# Editing an antibody Fv against a general stress protein

The target is General stress protein FMN-binding split barrel domain-containing protein.

Target sequence (residues cited without a prefix): MHLKEKIATIIQGQRTGVLSTVRNDKPHSAFMMFFHEDFVLYVATDRNSKKITDIKKNSNVHVLLGREGKKLDEDYIEVEGIASIEEDQTLKNKFWTNSLKRWLLGAEDPNYVLIKINPDTIYYIDSAGTTEPEFLRL

Starting Fv (heavy chain H: and light chain L:, each numbered sequentially): VH: EVKLVESEGGLVQPGSSMKFSCTASGFIFSHYMMAWVRQVPGKGLEWVANISAVDGLTDYLDSLKSRFIISRDNAKNILYLQMSSLKSEDTATYYCARKAFPEDPEYWGQGTTLTVSS VL: DIVMTQSQKFMSTSVGDRVSVTCKASQNIDDNLAWYQQKPGQSPKALIYSASLRESGVPDRFTGSGSGTDFTLTINNVQSEDLAYFCQQSDTSPFTFGGGTKLEIK

The predicted pose of the binder on its target:
Amino acid sequence: MHLKEKIATIIQGQRTGVLSTVRNDKPHSAFMMFFHEDFVLYVATDRNSKKITDIKKNSNVHVLLGREGKKLDEDYIEVEGIASIEEDQTLKNKFWTNSLKRWLLGAEDPNYVLIKINPDTIYYIDSAGTTEPEFLRL
Amino acid sequence: EVKLVESEGGLVQPGSSMKFSCTASGFIFSHYMMAWVRQVPGKGLEWVANISAVDGLTDYLDSLKSRFIISRDNAKNILYLQMSSLKSEDTATYYCARKAFPEDPEYWGQGTTLTVSS
Amino acid sequence: DIVMTQSQKFMSTSVGDRVSVTCKASQNIDDNLAWYQQKPGQSPKALIYSASLRESGVPDRFTGSGSGTDFTLTINNVQSEDLAYFCQQSDTSPFTFGGGTKLEIK
């Protein structure tokens, strides 16, 4: 299977992963629900969240996606990219899910924003024990 | 360090009105969606209403919407529940709650008891 | 309204045991389920959100599982007496609770 297809398979659907940001010169990581368009990733959050503050100060982010901590035999990807804040209502409606009702009233809640992650490099890590990960530069 | 303190409860007659307040401290109140949940003797826990952090958009249990008003004062860090036309079935312990926020957990106050009895 | 059913109102157990509390939704709620613990005379404390994710500060002896309509809270190394456990769905307003399960610890 071609590398792009392997990466796309991991990205498909709405998946829980880890978003890491820089906060006061240190990494901070949190589990997030990811959405996508092609290789561009999105995270739904509240505009007042700490991750939004982090990204405004330093837009460099890292994403770990494909292994949800339940099975060590799953392939996964690491994404190095640049984050920005996306407020387009059409995209917000597209990515709305009822799991966001934990802290947002609905897709039109003015606190609802997306973190848009434009990948620079995507590494593919094979569970079969490959010592040199494949990668895609974008 | 997070604290949510509901105002004193009471015993009232059917048809009365009552207003609960919930004073918040230890967090940035204006960032969080807030809620009222009640614990009804014999029926258990019942969600009453949510209120959005900034614009005050609200969502209510439909059966209560005509009689109960959730509101907030972000300058004073106070959540309110205005209750009117009270009925015996409104007898419950009322909890103020801070809903979860990305990276922050849900937190509940200690509760305050309303008794509606003739 | 989505009905949340906890079929066991009471469960007898002993300190150190492993016990499972079940919750069934009347329709698919995906993973939009929370678990709460309540001690006598105290307010509920959130334990689990999104069916399986522990709230900050909750010990790993509490484990949530399930999706769709059938959910389980597993409690390893049972401690304390007279604890009640409630589920709540957060998928569709009104955000309904289960009737609760009380552990009777011997």

All structures and outcomes described here are computed predictions, not laboratory measurements.

## Round 1: H:D55A

What happens when H:Asp55 in CDR-H2 becomes alanine?

Prediction: The edit is expected to help. Aspartate only grazes Pro110, whereas alanine packs against it, plausibly because a methyl group suits the nonpolar ring better than a carboxylate. Although H:Pro102 loses contact with Asp46 and Ser49, and H:Glu103 loses its salt bridge to Arg23, this variant becomes the working design.

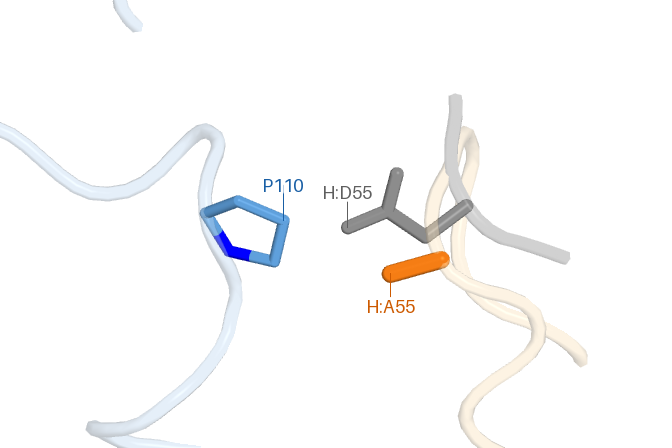
H:D55A beside Pro110, with the old side chain gray, the new one orange and target residues blue. The close-ups each come from a single predicted structure, whose polar contacts are dashed; some don't hold up in repeat predictions, and the text doesn't count them.

## Round 2: H:A100Y

How does tyrosine fare in place of H:Ala100 in CDR-H3?

Prediction: It is expected to hurt. Tyrosine rests against Arg102 and Trp103, which alanine only brushes. H:Leu57 also meets Pro110 and L:Ser50 hydrogen-bonds to Arg102, but H:Met33 loses Leu104. The larger ring may disturb nearby packing, though the contacts give no clear explanation. Alanine stays.

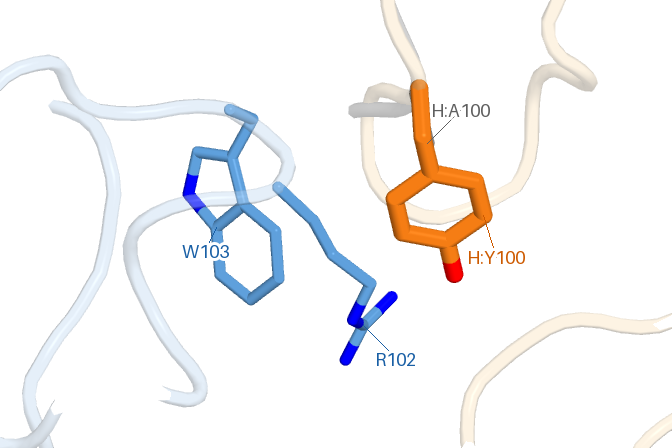
H:A100Y with Arg102 and Trp103.

## Round 3: H:L57N

What if H:Leu57 in CDR-H2 becomes asparagine?

Prediction: This is expected to hurt, so leucine remains. Leucine lightly touches Leu105, Glu108, Asp109 and Pro110. Asparagine keeps only the faint contact with Leu105, and H:Val54 comes away from Pro110. A side chain with a longer hydrocarbon stretch may sit better along this target loop.

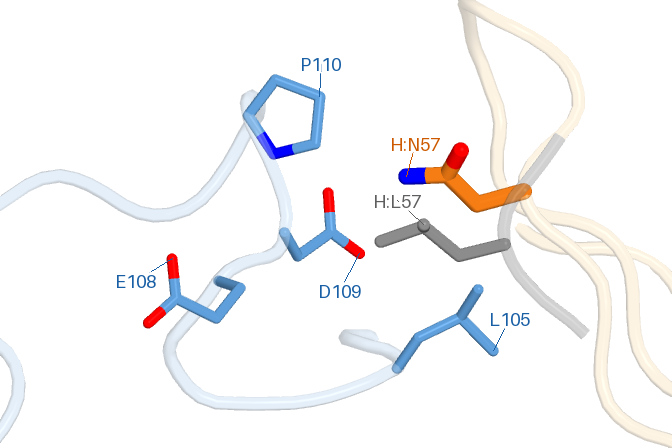
H:L57N with Leu105, Glu108, Asp109 and Pro110.

## Round 4: H:S52A/L:S50W

What comes of changing H:Ser52 in CDR-H2 to alanine and L:Ser50 in CDR-L2 to tryptophan?

Prediction: The pair is expected to help, and both edits join the working design. H:Ser52 skims Leu105 and Asp109, while alanine settles against Leu105. L:Ser50 has no lasting target contact, but tryptophan spreads over Thr16, Met33, Ser99, Arg102 and Trp103 of the target and hydrogen-bonds to the Ser99 backbone.

Elsewhere, H:Pro102 regains Asp46 and Ser49, and H:Glu103 recovers its salt bridge to Arg23, while H:Met33 loses Trp103 and H:Ala55 loses Pro110. The broad indole ring plausibly covers surface that serine cannot reach, but this round cannot separate the effects of the two edits.

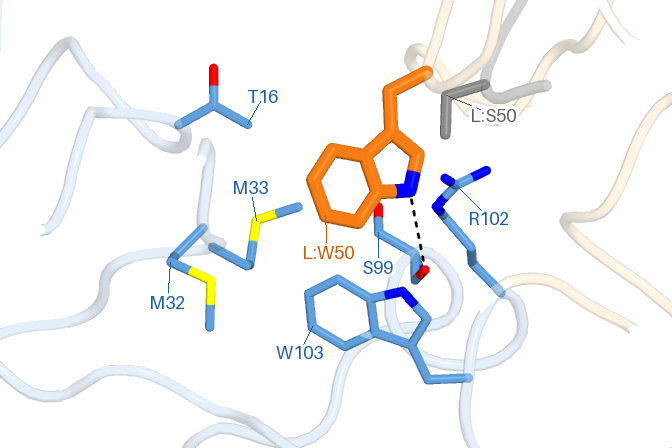
L:S50W with target residues Thr16, Met32, Met33, Ser99, Arg102 and Trp103.

## Round 5: H:E103S/L:S93K

How does the design respond to serine at H:Glu103 in CDR-H3 together with lysine at L:Ser93 in CDR-L3?

Prediction: The combination is expected to hurt badly and is dropped. Glutamate forms salt bridges with Arg23 and Lys51 and lies against Ala30 and Lys51, whereas serine merely grazes Ala30. H:Pro102 loses Asp46 and Ser49, though H:Met33 regains Trp103. Neither L:Ser93 nor L:Lys93 holds a target contact. Lost charge pairing is the likely cause, although an effect of the added lysine cannot be excluded.

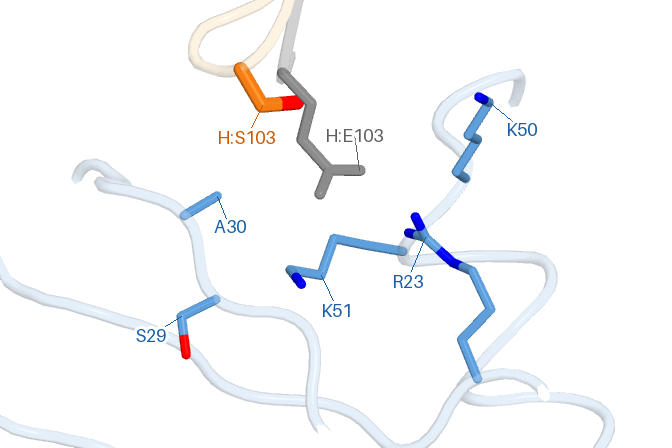
H:E103S with Arg23, Ala30 and Lys51.

## Round 6: H:M33K

What does lysine do in place of H:Met33 in CDR-H1?

Prediction: Lysine is expected to hurt. Methionine packs against Leu104 and Leu105. Lysine contacts Trp103 and Leu105 and hydrogen-bonds to the backbones of Lys101 and Arg102. Those bonds may not repay the cost of placing a charge among hydrophobic side chains. Methionine is retained.

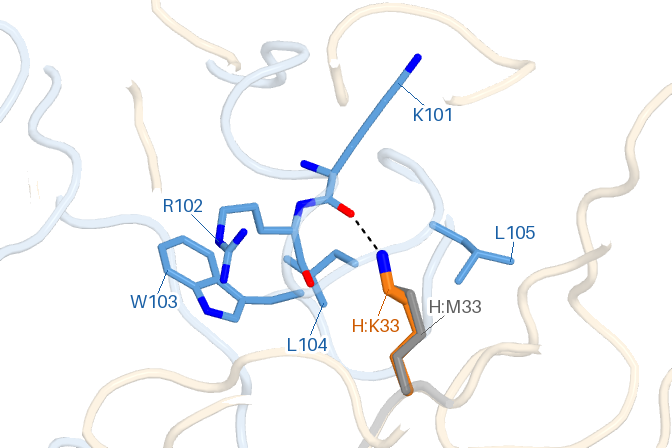
H:M33K with Lys101, Arg102, Trp103, Leu104 and Leu105.

## Round 7: H:P105S

What follows when H:Pro105 in CDR-H3 becomes serine?

Prediction: The edit is expected to help and enters the working design. Neither residue has a steady contact with the target, so the effect appears indirect. The H:His31 backbone gains a hydrogen bond to Asn111, and H:Met33 returns to Trp103. Meanwhile H:Lys99 approaches the like-charged Arg102, H:Ala100 loses its packing with Arg102, and H:Phe101 leaves Asn48 and Ser49. Removing proline's backbone constraint may let the loop settle differently.

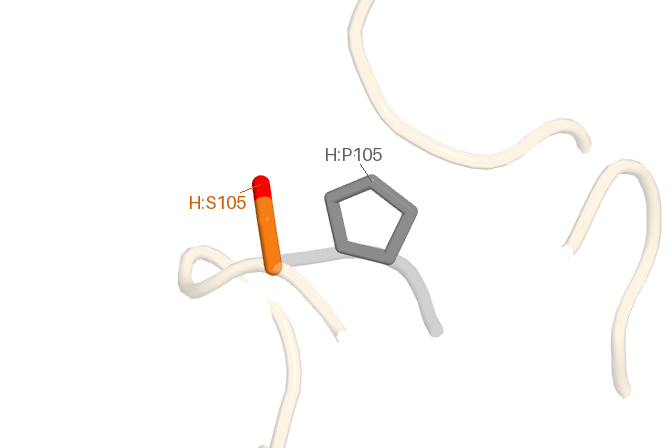
H:P105S, with no target residue near enough to be drawn.

## Round 8: H:E103G/L:N32H

What is the effect of glycine at H:Glu103 combined with histidine at L:Asn32 in CDR-L1?

Prediction: Together they are expected to hurt, and neither is kept. Glycine removes a like-charge approach to Asp54, but gives up the salt bridges to Arg23 and Lys51 and scarcely reaches Ala30. L:Asn32 contacts and hydrogen-bonds to Ser99; histidine lies against Asn98 and Ser99 and bonds to the Ser99 backbone. L:Tyr36 also gains packing with Arg102. The missing carboxylate is again a plausible cause, though it is not tested alone.

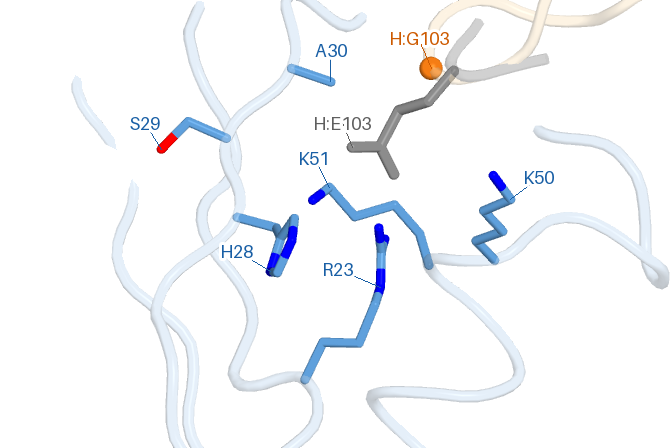
H:E103G with Arg23, Ala30 and Lys51.

## Round 9: H:F101Y

What does adding a hydroxyl to H:Phe101 in CDR-H3 do?

Prediction: It is expected to hurt. Phenylalanine nestles against Thr45, Asp46, Trp103 and Leu104. Tyrosine instead lies against Asp46, Asn48 and Ser49, hydrogen-bonding to Asp46 and to the backbones of the latter two. Backbone hydrogen bonds from H:His31 to Asn111 and from H:Ala100 to Trp103 disappear, despite new packing elsewhere with Lys51 and Arg102. The hydroxyl seems to draw the ring away from its hydrophobic partners. Phenylalanine stays.

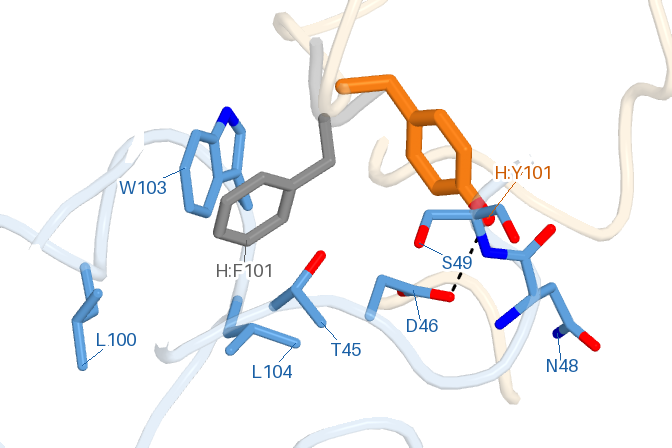
H:F101Y with Thr45, Asp46, Asn48, Ser49, Trp103 and Leu104.

## Round 10: L:D91N

What if L:Asp91 in CDR-L3 becomes its neutral counterpart, asparagine?

Prediction: Little change is expected, and aspartate is kept. Both residues pack against Asn98 and hydrogen-bond to it through side chain and backbone, although asparagine lacks the backbone bond to Lys101. Hydrogen bonding to Asn98 may matter more here than charge.

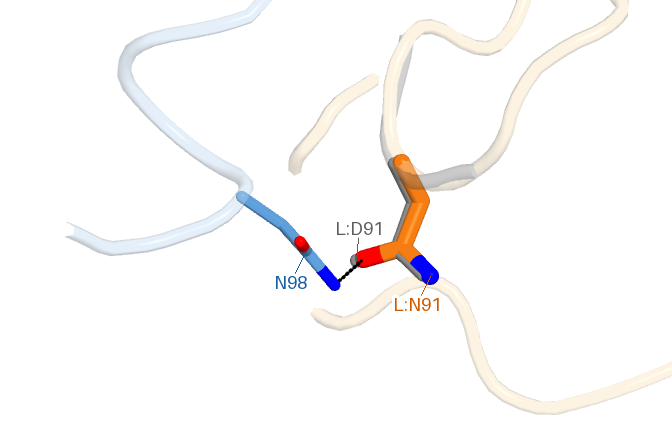
L:D91N beside Asn98.

## Round 11: L:F95Y

How does tyrosine compare with L:Phe95 in CDR-L3?

Prediction: The edit is expected to make little difference. Either ring rests against Lys101, and the hydroxyl finds no new partner on the target. The working design keeps phenylalanine.

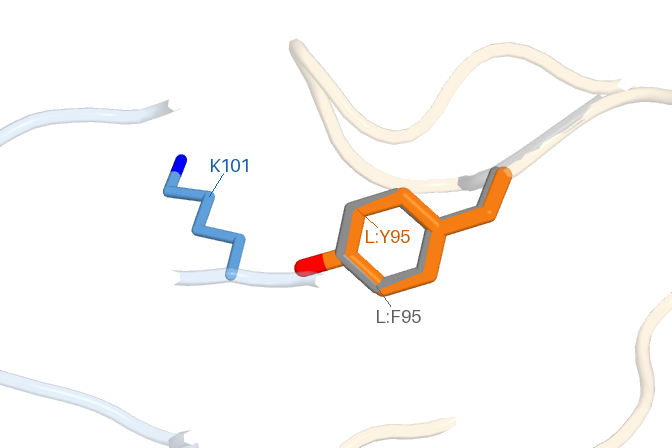
L:F95Y beside Lys101.

## Round 12: L:Y49W

What happens when the framework residue L:Tyr49 becomes tryptophan?

Prediction: Tryptophan is expected to hurt and is not adopted. Tyrosine contacts Trp103, and the larger ring reaches Arg102 as well, while L:Ser90 loses its contact with Arg102. H:Glu103 moves away from Asp54, packs against Lys51 and hydrogen-bonds to that residue's backbone. These mostly favorable-looking changes do not explain the outcome.

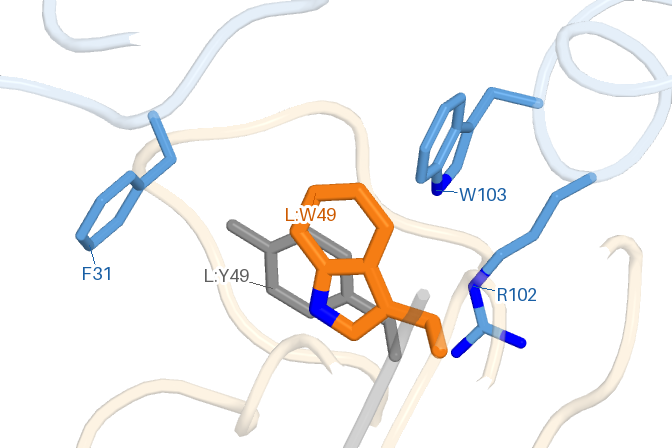
L:Y49W with Phe31, Arg102 and Trp103.

## Round 13: H:I51S

What results from replacing H:Ile51 in CDR-H2 with serine?

Prediction: The swap is expected to be roughly neutral. Both residues only brush Leu105, which suggests that this side chain contributes little to the interface. Isoleucine remains.

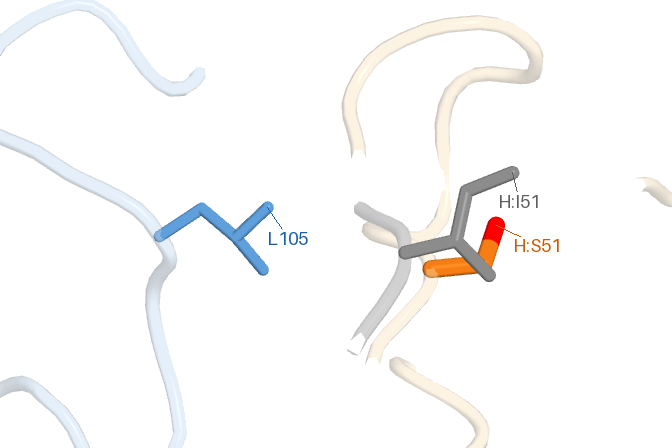
H:I51S near Leu105.

## Round 14: H:L57K

How does lysine fare at H:Leu57?

Prediction: No appreciable change is expected, so leucine stays. In the current working design, leucine lies against Leu105 and Asp109, and lysine preserves the Leu105 contact. Its long hydrocarbon stem may stand in for leucine in a way that the shorter asparagine of round 3 cannot.

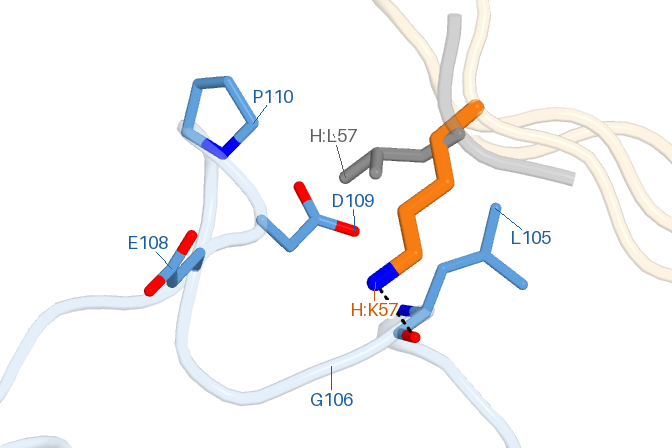
H:L57K with Leu105, Glu108, Asp109 and Pro110.

## Round 15: H:A52S/L:S93T

What if H:Ala52 returns to serine while L:Ser93 becomes threonine?

Prediction: The pair is expected to leave things much as they are, and is not carried forward. H:Ser52 only skims Leu105 and Asp109, loosening alanine's contact with Leu105, but H:Asn50 now packs there. L:Thr93, like the serine it replaces, has no lasting target contact. This hints that L:S50W matters more than H:S52A in round 4, though the accompanying edit leaves room for doubt.

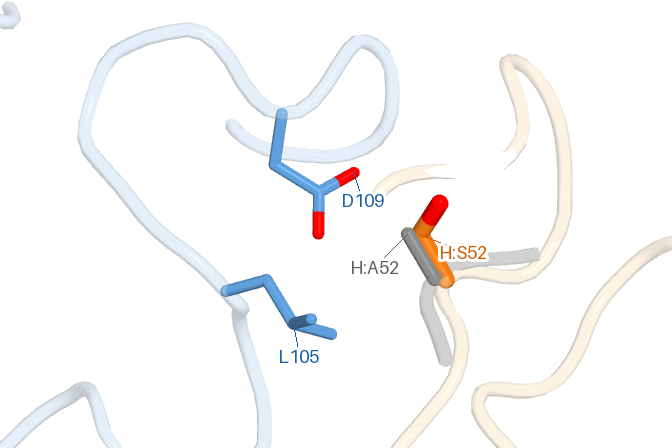
H:A52S with Leu105 and Asp109.

## Round 16: H:V54L/H:E103Y

What comes of leucine at H:Val54 in CDR-H2 together with tyrosine at H:Glu103?

Prediction: These edits are expected to hurt greatly, and both are discarded. Leucine keeps valine's contact with Pro110 and adds Asn111. Tyrosine rests against Ala30 and Met32 but cannot form glutamate's salt bridges to Arg23 and Lys51. The backbone hydrogen bonds made by H:His31 and H:Ala100 also vanish, despite new contacts elsewhere with Ser49, Ser99 and Arg102. Extra packing appears a poor substitute for charge pairing, though either edit could contribute.

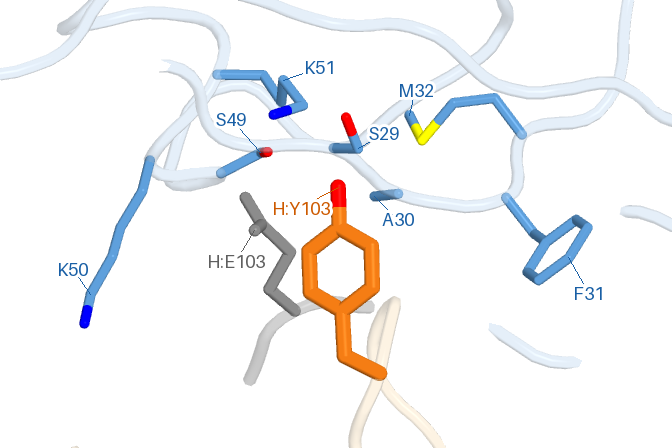
H:E103Y with Ala30, Met32 and Lys51.

## The resulting design

The best design overall carries H:S52A/H:D55A/H:P105S/L:S50W. It is predicted to be far better than the starting Fv, and its interface is modelled with confidence.

Final sequence: VH: EVKLVESEGGLVQPGSSMKFSCTASGFIFSHYMMAWVRQVPGKGLEWVANIAAVAGLTDYLDSLKSRFIISRDNAKNILYLQMSSLKSEDTATYYCARKAFPEDSEYWGQGTTLTVSS VL: DIVMTQSQKFMSTSVGDRVSVTCKASQNIDDNLAWYQQKPGQSPKALIYWASLRESGVPDRFTGSGSGTDFTLTINNVQSEDLAYFCQQSDTSPFTFGGGTKLEIK

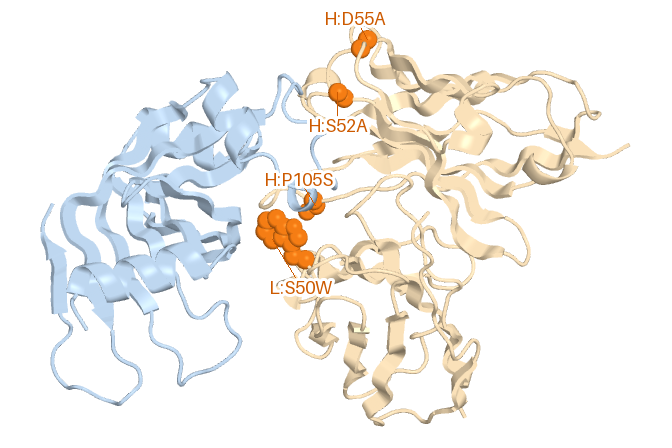
The whole final complex, with the target pale blue, the binder pale orange and the side chains that differ from the start as orange spheres.

## What this target wants from a binder

The predictions favor nonpolar side chains around Trp103, Leu104 and Leu105, supplied by H:Met33, H:Phe101, H:Pro102 and the ring of L:Tyr49. Nearby, the favored design has a broad aromatic, L:Trp50, covering the target's Met32, Met33, Ser99 and Trp103. In CDR-H2, H:Ala55 is preferred to aspartate, and a long side chain suits the H:Leu57 position, where lysine does about as well.

Among polar contacts, the predictions favor an acidic H:Glu103 facing Arg23 and Lys51. Every variant replacing it fares worse, although each also carries another edit. L:Asn32 and L:Asp91 supply hydrogen bonds to Ser99 and Asn98 respectively, with asparagine also tolerated in place of L:Asp91. Arg102 is met by a salt bridge from H:Glu106 and a hydrogen bond from L:Tyr36, and Lys101 accepts either L:Phe95 or a tyrosine there. Away from direct contact, H:Ser105 is preferred to proline.

The predictions argue against lysine at H:Met33, asparagine at H:Leu57, tyrosine at H:Ala100 or H:Phe101, and tryptophan at L:Tyr49. Several of these add hydrogen bonds or packing yet are still expected to hurt, so a new contact is best weighed against what it displaces.